Tuning a minibinder against a Knr4/Smi1-like protein

The target is a Knr4/Smi1-like domain-containing protein from Alphaproteobacteria: MTEAMWEAYIGEDLPAPGDTDRARIERAVGARLPDDYWALVVAHQGQTLGSDPIAVPEQGEVDFGVLLLALSPATAGDDASYCVERCLENLQDYYPAGLLPFADDTGGNYWAFDFRRDSNQPEVVFIDHEIEGGEGVTPVASDFAGFQAKWAGMTA

The starting design is a 71-residue minibinder: PSVKELLFAAERARFKLYANGPAPARVRMKLRDAREDGAPPEEVEFYERLLEIAEPLKEAFDATIDWLRSQ

Every structure and binding outcome here comes from computation rather than experiment.

The site mixes tyrosines with acidic residues, many on loops. The binder's first helix lays F8 against target Y9 and T48, and sets F15 among target S81, Y82, D104 and Y110. Its second helix meets target Y94 and the loop from H129 to E132, while the third adds polar contacts. Below, residues belong to the binder unless marked as the target's.

What happens with A19L in the first helix and K30H in the second?

Result: Predicted affinity falls sharply. Originally, the backbone of A19 hydrogen-bonds to target N90, and K30 only grazes target Y94. The variant has no reliable placement on the target, so crowding by the larger leucine is only a guess.

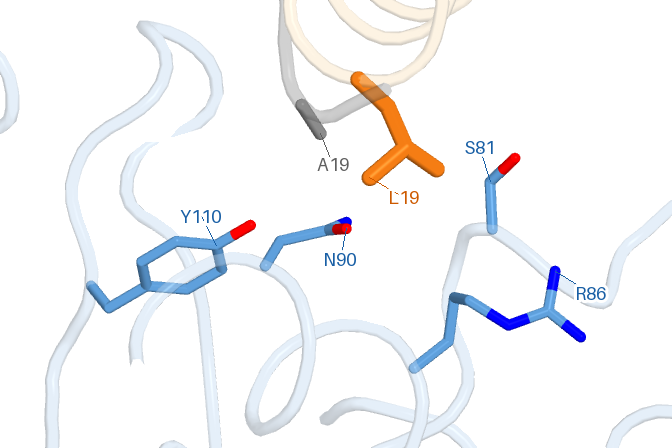
A19L overlaid on the earlier pose, with the old side chain in gray, the new one in orange, and target S81, R86, N90 and Y110 in blue. Dashes in these pictures mark polar contacts in a single prediction; the description keeps to bonds found in a majority of the models.

How does the starting design respond to F15W with R26Y?

Result: The pair is strongly disfavored by the calculation, which finds no convincing complex. Tryptophan may be too large for the space F15 occupies. Tyrosine may also be unable to replace R26, which lies against target Y94 and hydrogen-bonds to the backbone of target N90.

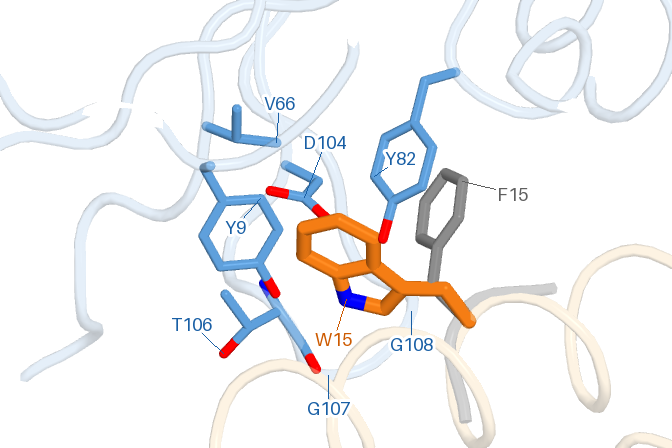
F15W overlaid on the earlier pose, near target Y9, Y82, D104 and T106.

What about R14F in the first helix and R32V in the second?

Result: Computed binding goes down. R14's hydrogen bond to the backbone of target T106 gives way to phenylalanine packing against target G107 and G108. Valine loses R32's salt bridge to target E132, and A19's backbone bond also disappears. The added packing apparently cannot repay these polar losses.

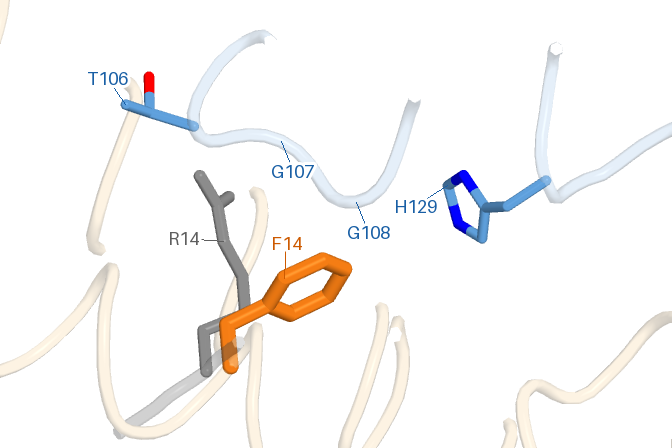
R14F beside target T106, G107, G108 and H129.

What do F8W and E11D do in the first helix?

Result: The predicted effect is negative. Tryptophan keeps target Y9 and T48 as partners and adds target E7 and A8. Aspartate, like glutamate, hydrogen-bonds to target Y9 and touches target T106. R12 loses contact with target Y82, but the contacts offer no clear explanation.

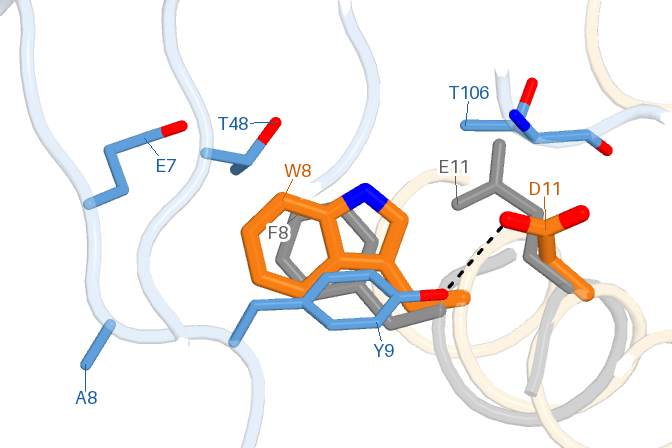
F8W and E11D with target E7, A8, Y9, T48 and T106.

How does K4R in the first helix fare with M29W in the second?

Result: This variant is predicted to bind more tightly and becomes the best design so far. Arginine keeps lysine's salt bridge to target E7 and adds packing there. Where methionine touches target Y94 and E132, tryptophan also reaches target Y95, E130 and I131. Y18 gains contact with target G107 and G108 too. A broad ring spanning two loops plausibly helps, though either mutation could contribute.

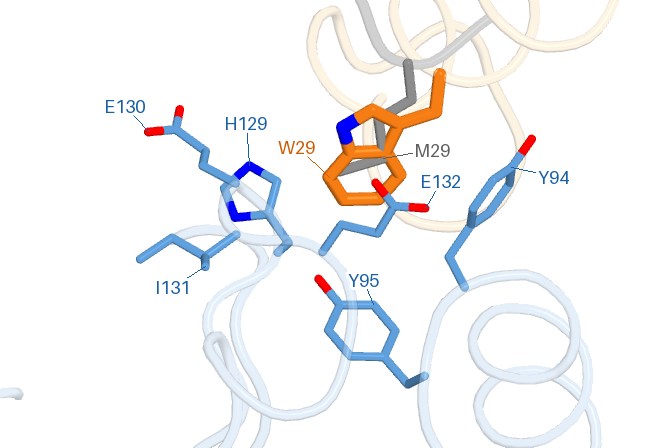
M29W among target Y94, Y95, E130, I131 and E132.

With R4 and W29 carried forward, what follows from Y18R and W29R?

Result: Computed binding drops steeply, and no dependable pose emerges. The mutations remove one ring from target G107 and G108 and another from the patch around target Y94. Arginine might seem suited to the nearby target glutamates, but charge probably cannot replace that aromatic packing.

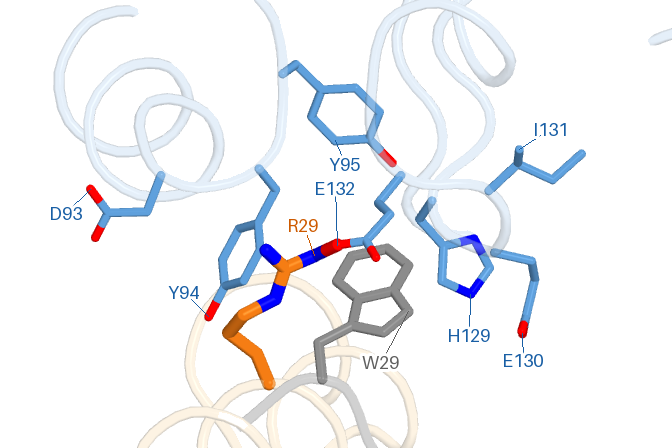
W29R near target D93, Y94, E130 and E132.

What if the second helix takes A25K and W29I?

Result: The predicted effect is strongly negative. Alanine simply rests against target E130, whereas lysine adds hydrogen bonds to target Y95 and the backbone of target H129. Isoleucine, however, retains only target Y94 and E132 of tryptophan's partners. K30's salt bridge to target D93 and D33's hydrogen bond to target Y94 also vanish. These losses seem to outweigh the new bonds.

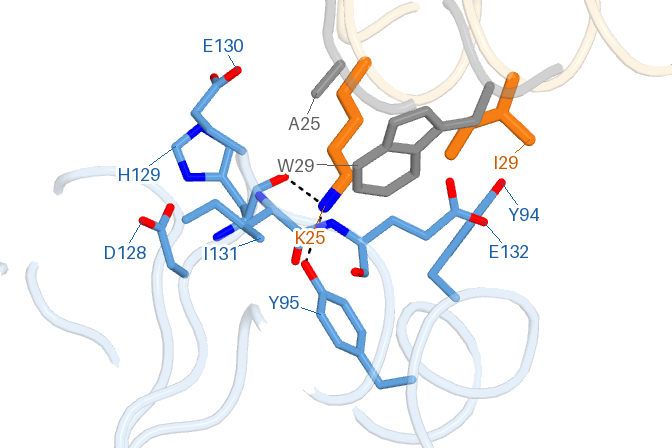
A25K and W29I with target Y94, Y95, H129, E130 and E132.

Further along that helix, how do R32A and D33N perform?

Result: The variant is predicted to bind far more weakly. R32's salt bridge to target E132 and D33's hydrogen bond to target Y94 are gone, and neither replacement holds a lasting contact. R28 picks up a salt bridge to target E130, while W29 loses that neighbor and K30 loses its bridge. The original charged pair may help seat the helix.

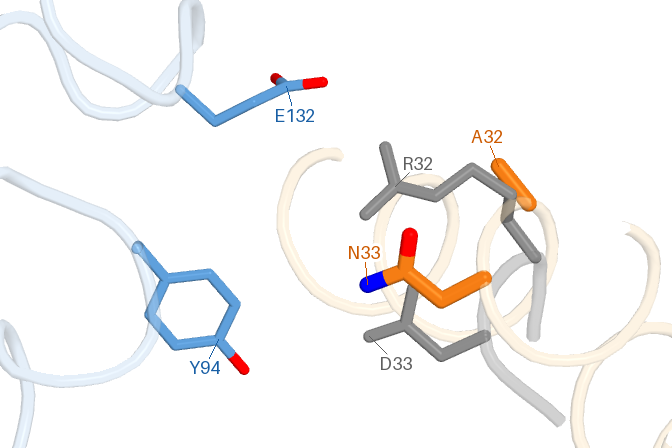
R32A and D33N opposite target Y94 and E132.

What comes of pairing Y18G with W29H?

Result: Predicted affinity falls a long way, with no trustworthy bound arrangement. Glycine removes the ring lying on target G107 and G108 and tends to loosen helices. Histidine offers less surface than tryptophan to the patch around target Y94. Either could be responsible.

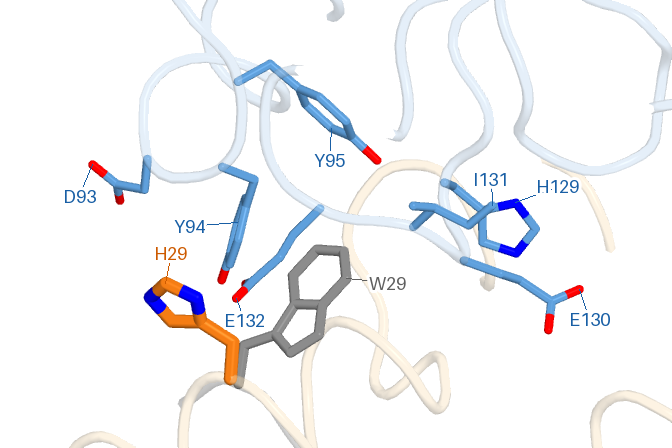
W29H near target Y94, Y95, I131 and E132.

How about E11P together with K30M?

Result: The calculation heavily disfavors the pair and cannot settle on a pose. Proline cannot supply E11's hydrogen bond to target Y9 and may distort the first helix. Methionine lacks the charge behind K30's salt bridge to target D93.

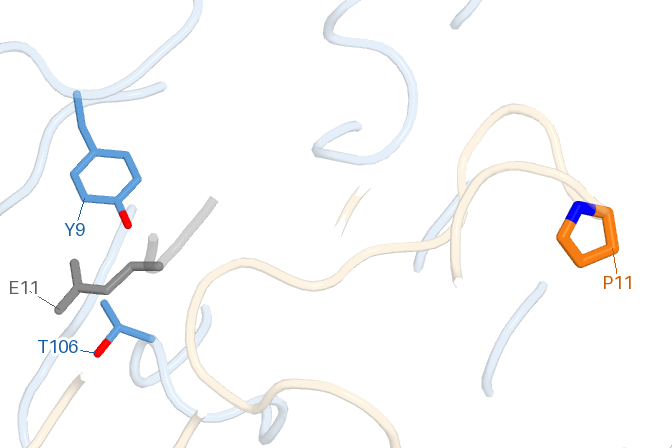
E11P overlaid on the earlier pose, beside target Y9 and T106.

What does K16Q do alone in the first helix?

Result: Predicted affinity rises, making this the best design so far. Lysine only brushes target D78 and S81, while glutamine hydrogen-bonds to that serine. Y18 also gains a bond to the backbone of target G107. These bonds may outweigh the second helix's lost links from W29, K30 and D33 to target Y95, D93 and Y94, respectively.

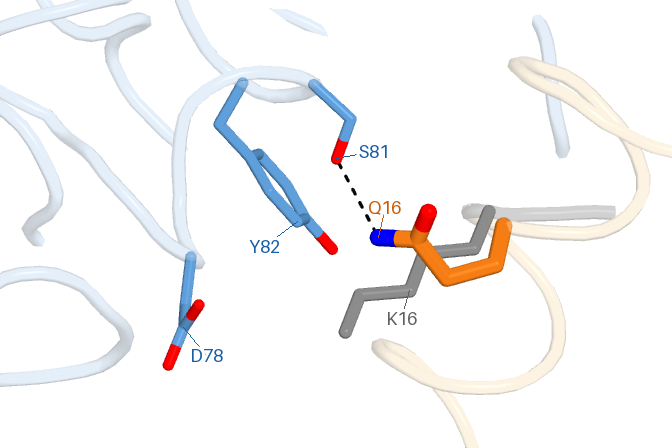
K16Q with target D78, S81 and Y82.

With Q16 in place, what is the effect of A23S, in the loop between the first two helices?

Result: Computed binding declines. Alanine has no persistent target contact, and serine just skims target H129. Y18 loses both its bond and its packing with target G107, suggesting an indirect cost.

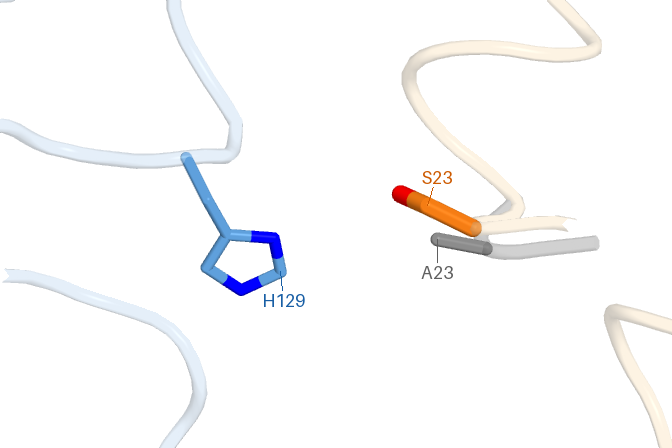
A23S near target H129.

How does W29Y compare on its own?

Result: It is predicted to bind more weakly. Tyrosine keeps target Y94 and E132 but loses tryptophan's contact with target I131, although A25 gains target H129. This single mutation suggests that tryptophan's reach matters beyond simply being aromatic.

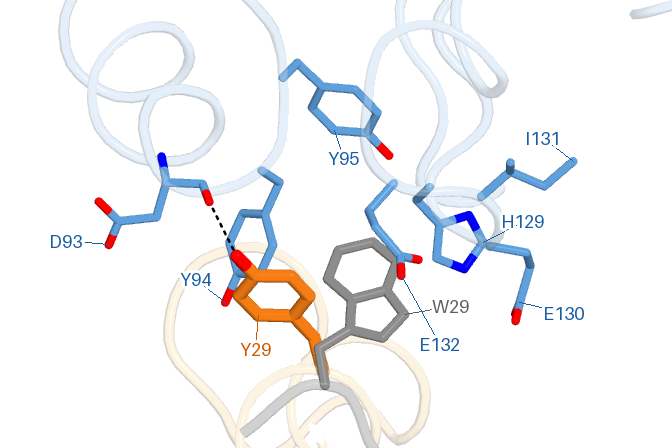
W29Y among target Y94, Y95, I131 and E132.

What happens with A25E in the second helix and K58P in the third?

Result: The combination is disfavored by the calculation. Glutamate still touches target E130, as alanine does, but brings like charges together. Proline removes K58's faint contact with target H129 and E130 and may disturb the third helix, where R69 loses its hydrogen bond to target T106. Y18's bond to target G107 goes as well.

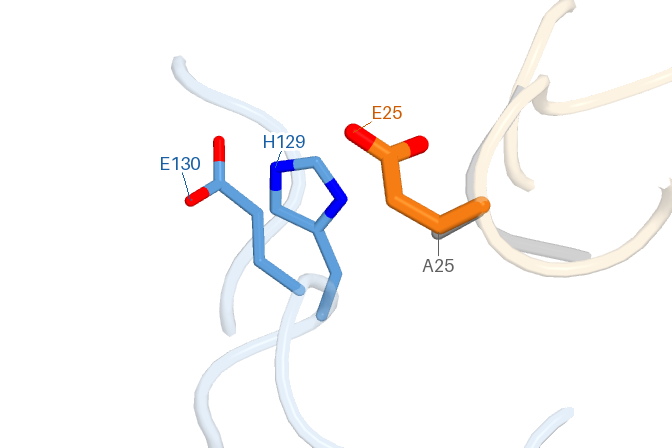
A25E beside target H129 and E130.

What about Q16K, restoring lysine, along with P22V in the loop?

Result: Computed binding goes up, and this becomes the best design so far. In place of glutamine's bond to target S81, lysine now bonds to the backbone of target D78, forms a salt bridge with target D79 and lies against target Y82. F15 gains target L68, and W29 and D33 regain target Y95 and Y94, while Y18 leaves the target glycines.

Neither proline nor valine at 22 holds a target contact. Yet P22V is the only difference from the earlier K4R and M29W design, so it appears to help indirectly, perhaps by letting the helices settle differently.

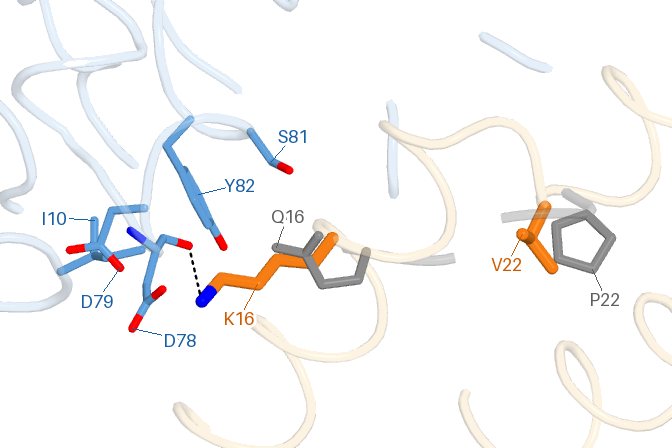
Q16K and P22V, with target D78, D79, S81 and Y82.

On that background, what does F15Y change?

Result: Predicted affinity is about level, and F15 stays. Tyrosine adds hydrogen bonds to target Y110 and the backbone of target S81, but loses target L68, while R12 loses target Y82. The bonds may merely offset the lost packing and the cost of burying a hydroxyl.

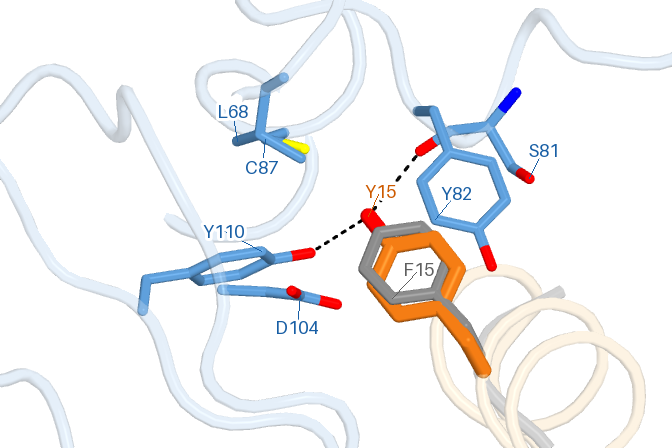
F15Y among target L68, S81, Y82, D104 and Y110.

The best design overall carries K4R, P22V and M29W, and is predicted to bind far more tightly than the start: PSVRELLFAAERARFKLYANGVAPARVRWKLRDAREDGAPPEEVEFYERLLEIAEPLKEAFDATIDWLRSQ

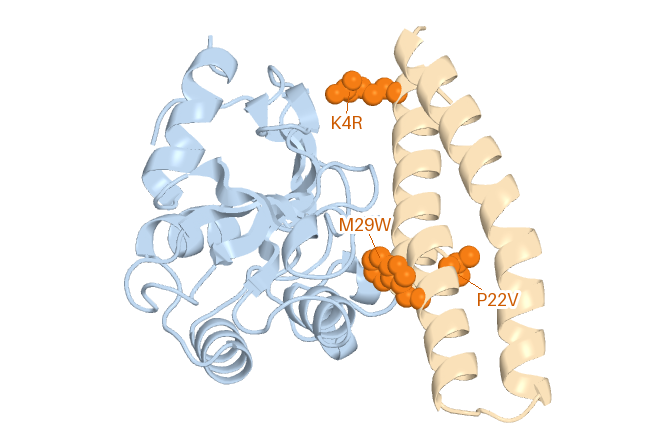
The final complex, with the target in pale blue, the binder in pale orange and the mutated side chains as orange spheres.

For this target, the predictions favor aromatic packing bordered by polar contacts. On the first helix, that means F8 against target Y9, and phenylalanine or tyrosine at 15 against target Y82 and Y110. On the second, they favor tryptophan at 29, spanning target Y94 and the loop around target I131. Positive side chains at 4 and 32 meet target E7 and E132, while E11, R12, R14, R26 and D33 supply hydrogen bonds. Position 16 depends on context: glutamine is preferred with P22, while lysine reaches target D79 with V22.

The calculations discourage smaller residues at 29 and serine at 23. Paired mutations also suggest, less certainly, avoiding extra bulk at 19, tryptophan at 15, prolines within helices, negative charge beside target E130, and the loss of the salt bridge to target E132.